Binder substitutions against Sm D2

The target is small nuclear ribonucleoprotein Sm D2.

Target sequence: MSLLNKPKSEMTPEELQKREKEEFNMGPLSVLTQSVKNNTQVLINCRNNKKLLGRVKAFDRHCNMVLENVKEMWTEVPKSGKGKKKSKPVNKDRYISKMFLRGDSVIVVLRNPLIAGK

Starting minibinder sequence: SPPYTAEFLEAELEGNYQRVKGSKELRQAAKEFLEWLLIVLPNNKPNYLEYKREIRKTIKKLEQ

In silico complex, binder last:
Amino acid sequence: MSLLNKPKSEMTPEELQKREKEEFNMGPLSVLTQSVKNNTQVLINCRNNKKLLGRVKAFDRHCNMVLENVKEMWTEVPKSGKGKKKSKPVNKDRYISKMFLRGDSVIVVLRNPLIAGK
Amino acid sequence: SPPYTAEFLEAELEGNYQRVKGSKELRQAAKEFLEWLLIVLPNNKPNYLEYKREIRKTIKKLEQ
């Protein structure tokens, strides 16, 4: 039975340690674990509608993380027009060599699916 | 070639769903992100079709 389904107040010290290992090997934390272990890229969706493609240097159970070689991607609709003309969305990106990302900003974490098409 | 199997993909998507399922706002944001991903991934290769199938399943769960 997975320790993730058991209240921590009912756990021995040994069970608490095992639960932490389960958390790092299951779900989104497993993607981050593999990125650190294998130096692989992850694609992260953030609450501010930005997407980050980068490598995880370190992270914790709350998905706070240090990322390296990050390509930050987003879309803007230019607001320069007064009057009726509508501008189409423009894709933007920038490079960030190293950054910290708060876990509460993280919505989705995936192993980089964009390399599957190369 | 894709870097991992459909089982890993399904597990990754399930873990992300579990993280956001309790918040309507987060479910909507995750849904919009996955919809974007469906658009940018190619349509004409078998491994992408399987990947997109799992993404669509997750989007439906997010709508509930």
């Amino acid at each position: 039975m997975s320790l993730l389904n058991k209240p921590k107040s009912e756990m021995t010290p040994e069970e608490l340690q095992k639960r932490e290992k389960e958390e790092f090997n299951m779900g989104p934390l497993s993607v981050l674990t593999q990125s650190v272990k294998n130096n692989t890229q992850v694609l992260i969706n953030c609450r501010n509608n930005k997407k980050l493609l980068g490598r995880v240097k370190a992270f914790d159970r709350h998905c706070n993380m240090v990322l390296e070689n990050v390509k930050e991607m987003w879309t803007e609709v230019p607001k320069s027009g007064k009057g009726k003309k509508k501008s189409k969305p423009v894709n933007k990106d920038r490079y960030i060599s190293k950054m910290f990302l708060r876990g509460d900003s993280v919505i989705v974490v995936l192993r980089n699916p964009l390399i599957a098409g190369k | 070639s894709p870097p991992y199997t459909a089982e890993f993909l399904e597990a990754e998507l399930e873990g992300n769903y579990q993280r956001v399922k309790g918040s309507k706002e987060l479910r909507q944001a995750a849904k919009e992100f996955l919809e974007w991903l469906l658009i940018v991934l190619p349509n004409n290769k078998p491994n992408y079709l399987e990947y997109k199938r799992e993404i669509r399943k997750t989007i439906k769960k997010l709508e509930q």

All structures and binding effects described here are computed predictions, not measurements.

1. What does P2L/E12W do to the starting design, the first reference? Binder loop residue P2 has no steady target contact, while E12 in helix 1 lies against target V31 and hydrogen-bonds to the backbone of target R111. Result: Predicted affinity decreases sharply, and the mutant cannot be placed confidently. Trading a hydrogen-bonding carboxylate for a bulky ring is the likelier cause, though the substitutions are not tested separately.

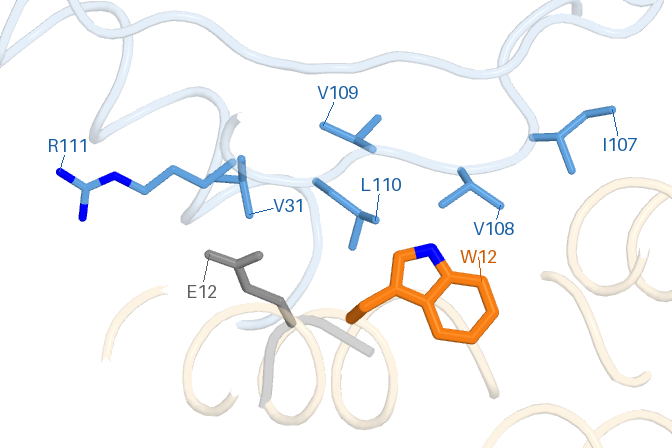
E12W laid onto the reference pose near target V31 and I107–R111, with the old side chain gray, the new one orange and target residues blue. The close-ups each come from a single predicted structure, whose polar contacts are dashed; some don't hold up in repeat predictions, and the text doesn't count them.

2. How does N16L/L26Q/L41R fare? In the binder, N16 (helix 1) touches target V108 and hydrogen-bonds to the V109 backbone, L26 (helix 2) grazes target R47 and I107, and L41 (loop) rests on target P113. Result: The predicted effect is strongly negative. No reliable binding mode emerges, perhaps because a backbone hydrogen bond and a nonpolar contact are compromised together.

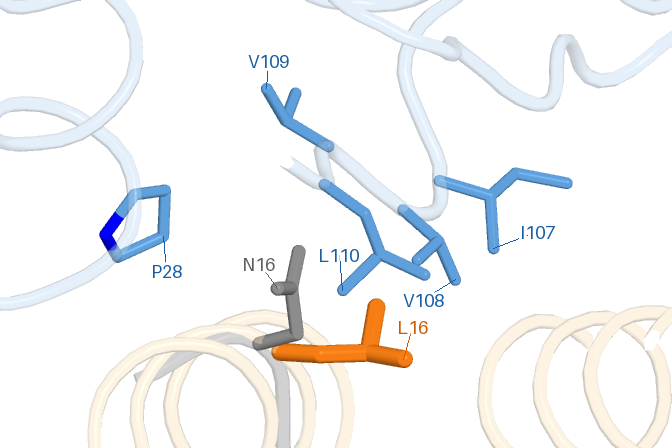
N16L laid onto the reference pose, with target P28 and I107–L110.

3. What about L26D alone, which puts a negative charge in helix 2 where leucine only brushes target R47 and I107? Result: Predicted binding is improved, and the mutant becomes the reference. Binder D26 forms a salt bridge with target R47, probably a better use of this position than a marginal hydrophobic contact.

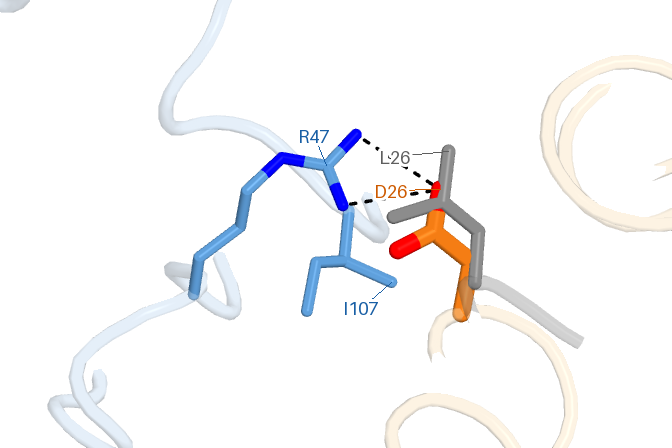
L26D beside target R47 and I107.

4. What follows from N47K, in helix 3, where the binder's asparagine sits against target G117? Result: This substitution is expected to reduce affinity greatly, and the binder's placement becomes uncertain. A long, positively charged side chain may be poorly suited to a site next to target K118.

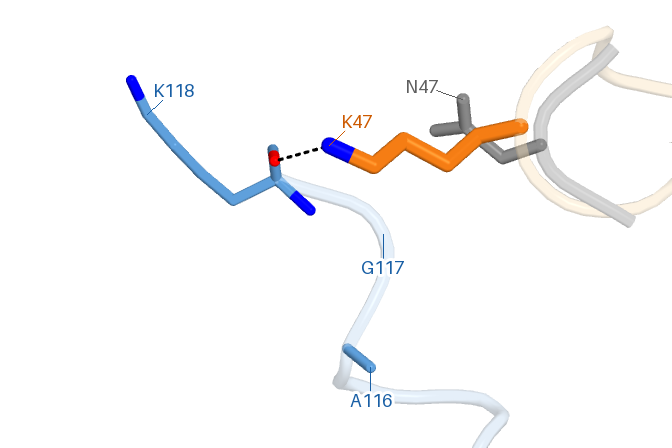
N47K with target A116, G117 and K118.

5. How does V40Y/N47Q/Y48W compare? Binder V40 in helix 2 grazes target L114. In helix 3, N47 meets target G117, while Y48 contacts target A116 and hydrogen-bonds to the L114 and A116 backbones. Result: The mutant is far inferior by the score. Y40 and W48 both lean on target L114, W48 also reaches G117, and Q47 makes only faint contact. The binder shifts, losing the Y48 hydrogen bonds and the contact between its L37 and target P113. Together, the larger side chains may crowd the target's tail.

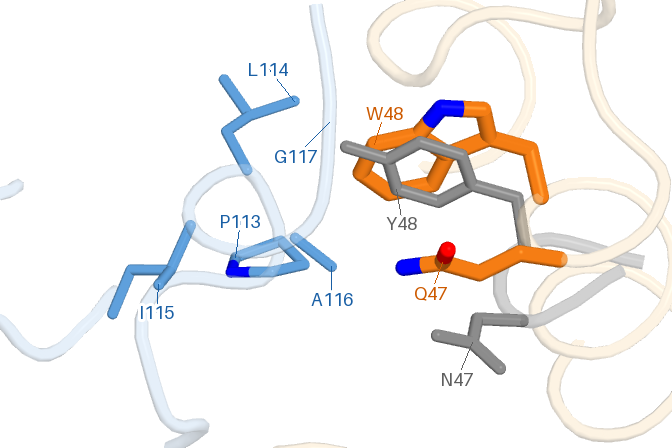
Y48W and N47Q along target P113–G117.

6. What is the effect of P3G/L41I in the binder's loops? P3 lightly touches target R111, and L41 lies on target P113. Result: Predicted binding is greatly reduced, with no dependable model of the complex. Glycine may loosen the binder's N-terminus, or the β-branched isoleucine may fit poorly against proline.

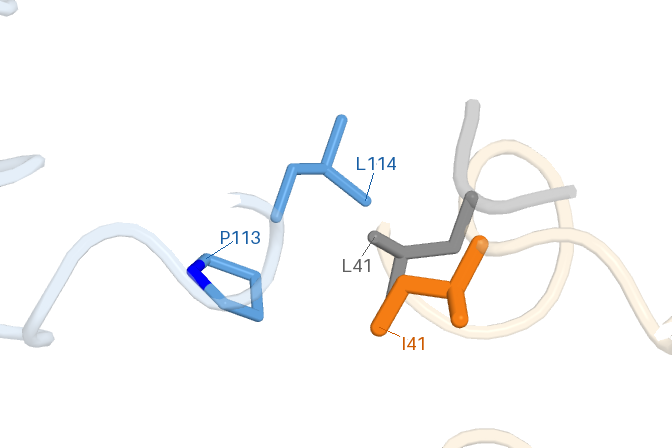
L41I near target P113 and L114.

7. What happens with F8Y/Y48F? Binder F8 in helix 1 skims target R111, while Y48 in helix 3 touches target A116 and hydrogen-bonds to the L114 and A116 backbones. Result: Predicted affinity increases, and both substitutions enter the reference. Y8 has no steady target contact, and F48 only brushes target P113, L114 and A116. Elsewhere, binder Y4 gains contact with target P113, and binder L13 with target L110. The substituted residues' own contacts do not explain the gain, which may be indirect.

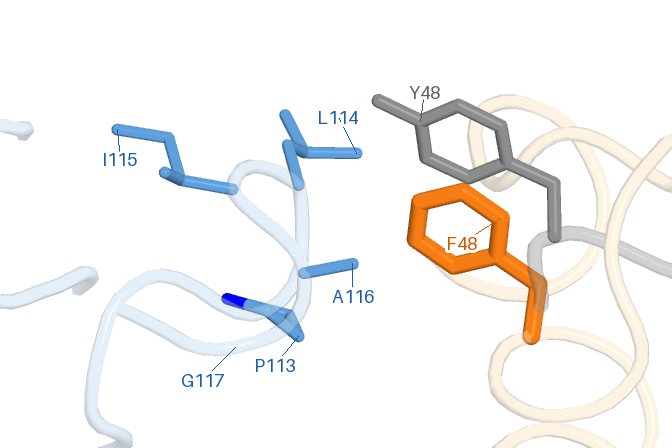
Y48F alongside target P113–G117.

8. Does G15Q matter, adding a side chain in helix 1 where glycine scarcely reaches target G27 and P28? Result: Predicted binding is essentially unchanged, so the reference keeps G15. Glutamine settles against both target residues, but this extra contact apparently contributes little.

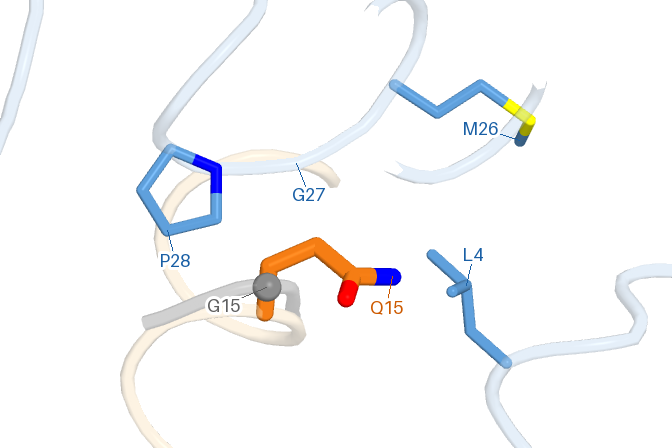
G15Q with target L4, M26, G27 and P28.

9. Where does E10A/N47I/F48Y rank? Binder E10 in helix 1 has no steady target contact. In helix 3, N47 now only grazes target A116 and G117, and F48 skims target P113, L114 and A116. Result: The mutant is superior by the score and becomes the reference. I47 and the restored Y48 both press on target A116, Y48 hydrogen-bonds to the target L114 backbone, and binder Y51 regains contact with target P113. A closer fit between helix 3 and the target's tail plausibly helps, though no single substitution can be credited.

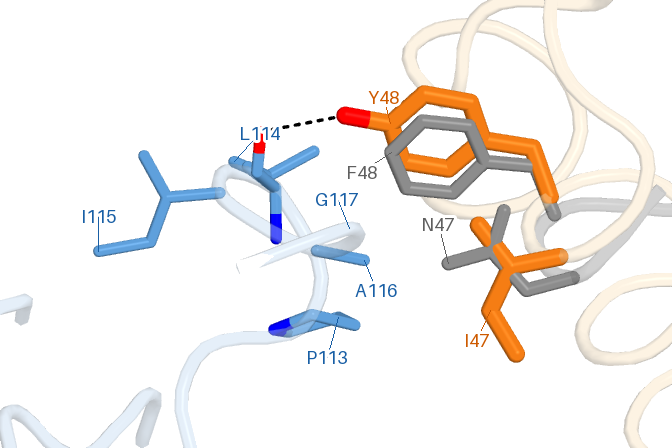
F48Y and N47I beside target P113–G117.

10. What does F33A/L41A change? Binder F33 in helix 2 nestles among target strand residues L43, N45, K51 and V108, and loop residue L41 covers target P113 and L114. Result: Predicted affinity decreases steeply. A33 reaches only target N45, and A41 has no steady partner. The binder shifts, its P2 and Y4 lose their hydrogen bonds to target R111, and its Y48 leaves target A116. Alanine seems too small to fill one or both sites.

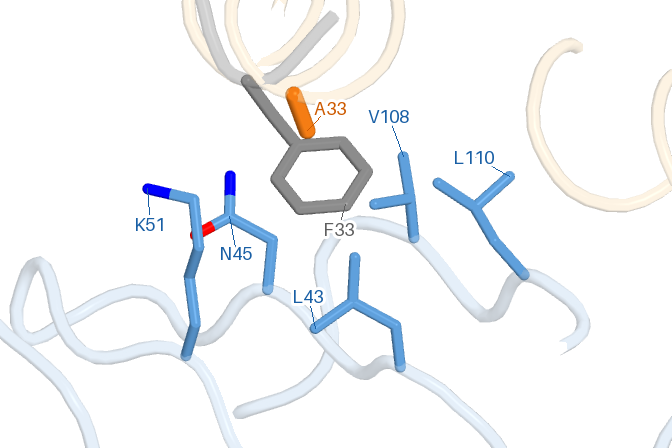
F33A among target L43, N45, K51, V108 and L110.

11. How does N16W behave? This helix 1 asparagine contacts target V108 and V109 and hydrogen-bonds to the V109 backbone. Result: The predicted effect is about neutral, and N16 stays. Tryptophan spreads over target P28 and V106–V109, with hydrogen bonds to the P28 and V109 backbones. The site appears to have room for a large residue that preserves hydrogen bonding, though the contacts do not explain the lack of gain.

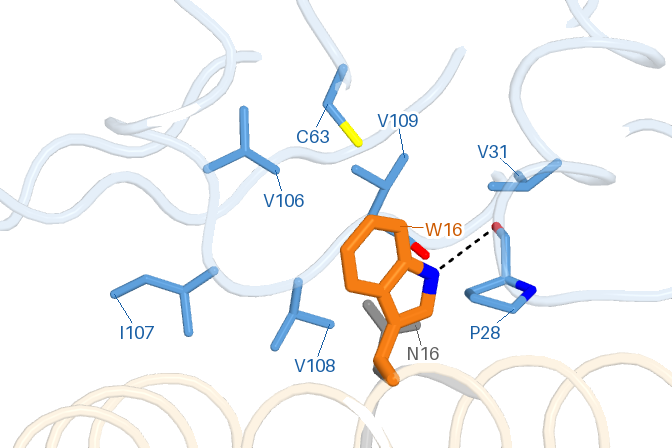
N16W with target P28, V31, C63 and V106–V109.

12. What comes of P2E/Y4W in the binder's N-terminal loop? P2 makes a backbone hydrogen bond to target R111, while Y4 bonds to the R111 backbone and lies along target R111, N112 and P113. Result: Predicted binding is reduced, and the reference stands. E2 hardly reaches target R111, and W4 contacts that residue alone. Losing both hydrogen bonds and some packing probably accounts for the decline.

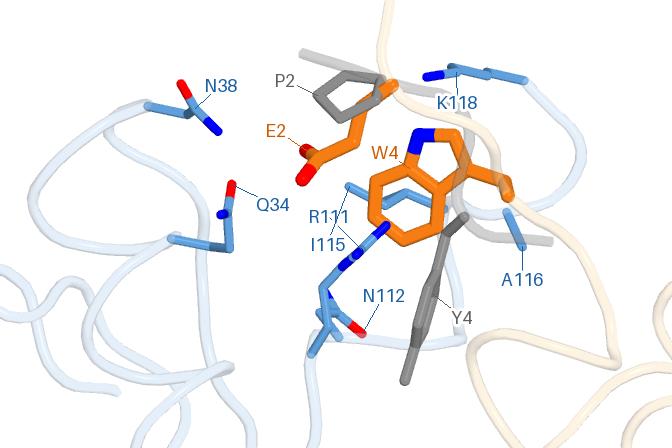
Y4W and P2E with target Q34, N38, R111, N112, I115, A116 and K118.

13. What does F33Y do, adding a hydroxyl to the helix 2 ring that sits among target L43, N45, K51 and V108? Result: The predicted effect is strongly negative, and no trustworthy pose is found. The site probably lacks either the space or a hydrogen-bond partner for a buried hydroxyl.

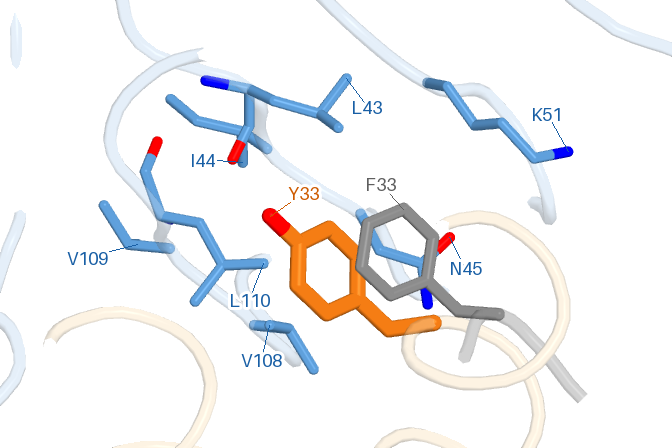
F33Y laid onto the reference pose, with target L43–N45, K51 and V108–L110.

14. How does P2Y/R19L fare? The backbone of binder loop residue P2 hydrogen-bonds to target R111, and R19 in helix 1 bonds to the backbone of target G103. Result: The mutant is far inferior by the score. Y2 has no steady contact, and L19 rests on target I107 instead. The binder moves, losing the bond from its Y4 to target R111 and the packing of its A29 and Y48 on target I107 and A116, respectively. The original polar links may help hold the binder in register.

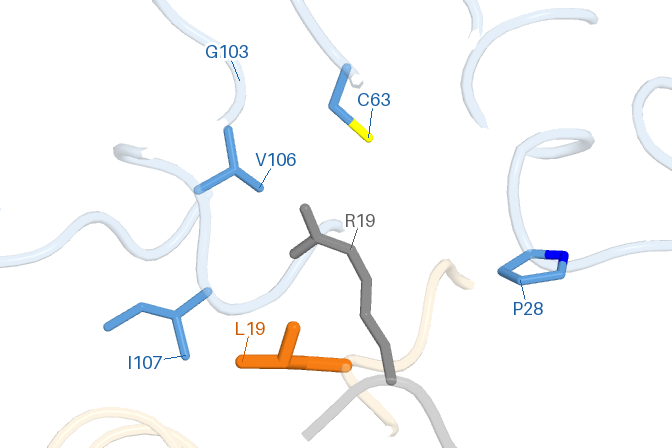
R19L near target P28, C63, G103, V106 and I107.

15. What happens when Y4F/Y48F removes two hydroxyls? Binder loop residue Y4 lies along target R111–P113 and bonds to the R111 backbone, while Y48 in helix 3 touches target A116 and bonds to the L114 backbone. Result: Predicted binding is roughly unchanged, and the reference keeps both tyrosines. The hydrogen bonds disappear, but F4 still covers target R111–P113 and F48 meets target L114 and A116. Ring packing seems to matter more here than the hydroxyls.

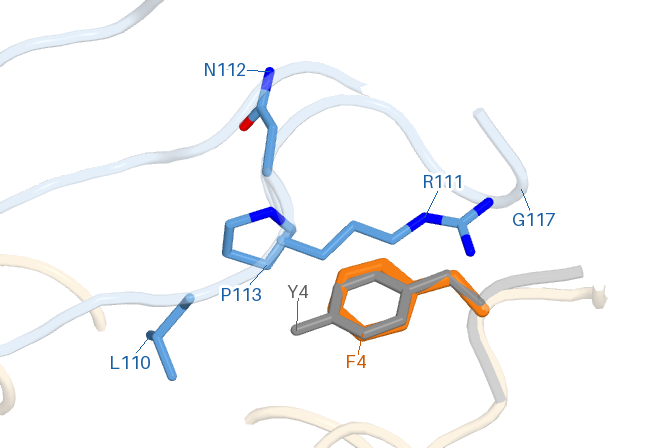
Y4F with target L110–P113 and G117.

16. What is the effect of L13Y/R19A/A30T? In binder helix 1, L13 contacts target L110 and R19 bonds to the target G103 backbone, while A30 in helix 2 grazes target I107 and V108. Result: The combination is expected to reduce affinity severely, and the complex cannot be modelled confidently. Larger residues at binder positions 13 and 30 may crowd the target strand, and alanine cannot supply arginine's side-chain hydrogen bond.

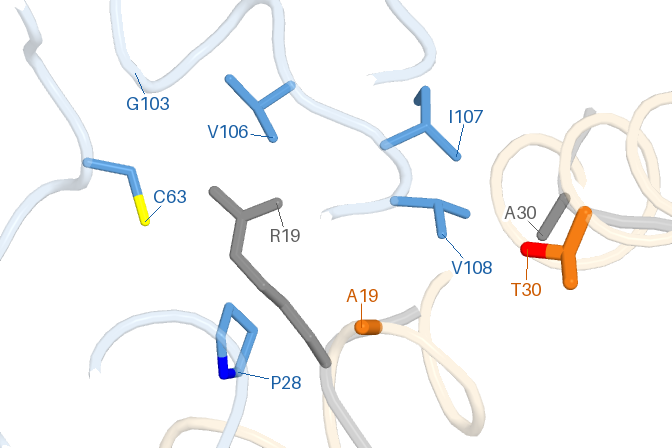
R19A and A30T laid onto the reference pose, with target P28, C63, G103 and V106–V108.

17. How does Y4D/E12D/L13G compare? Binder loop residue Y4 lies along target R111–P113, and in helix 1, E12 meets target V31 and L13 meets target L110. Y4 and E12 also bond to the target R111 backbone. Result: Predicted affinity decreases greatly, with no convincing placement of the binder. Smaller side chains probably give up packing and hydrogen-bond reach, and glycine may also weaken the helix.

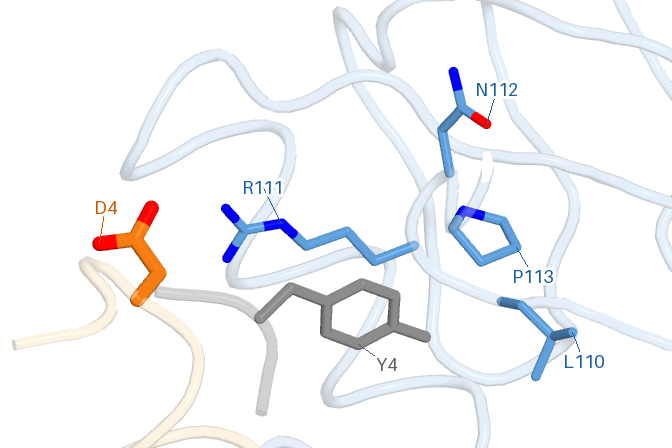
Y4D laid onto the reference pose beside target L110–P113.

The best design overall is mutant 9, which differs from the start by F8Y/E10A/L26D/N47I. Its predicted binding is far better than that of the start, and its interface is modelled with confidence.

Final sequence: SPPYTAEYLAAELEGNYQRVKGSKEDRQAAKEFLEWLLIVLPNNKPIYLEYKREIRKTIKKLEQ

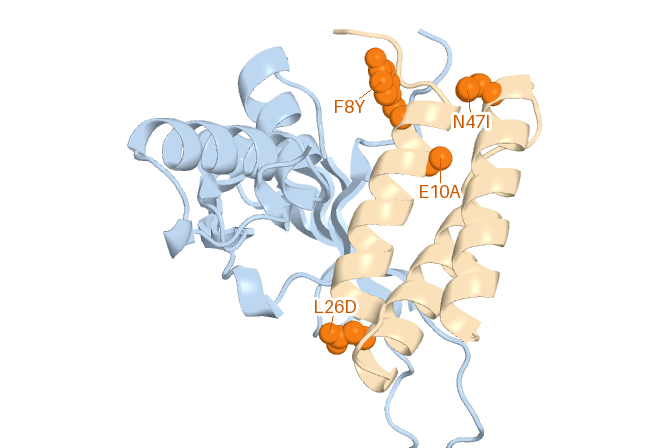
The whole final complex, with the target pale blue, the binder pale orange and the side chains that differ from the start as orange spheres.

What does this target want from a binder? The predictions favor a largely nonpolar face over the target's I107–R111 strand and its neighbors. Binder F33 is central, with L9 and L13 on target L110, V20 and A29 on target I107, and W36 on target K51. Around these, binder E12, N16 and R19 hydrogen-bond to the target backbone, and an aspartate at binder position 26 pairs with target R47, the only gain traced to a single substitution.

Along the target's R111–A116 stretch, the predictions favor hydrophobic binder residues L37, L41, I47 and Y51, with either tyrosine or phenylalanine at positions 4 and 48. Extra bulk at binder positions 15 and 16 is tolerated without predicted benefit. The clearest things to avoid are tyrosine at binder position 33 and lysine at 47. On the weaker evidence of combined substitutions, the predictions also disfavor tryptophan at 4 or 48, shrinking F33 and L41, and replacing P2, E12, L13 or R19.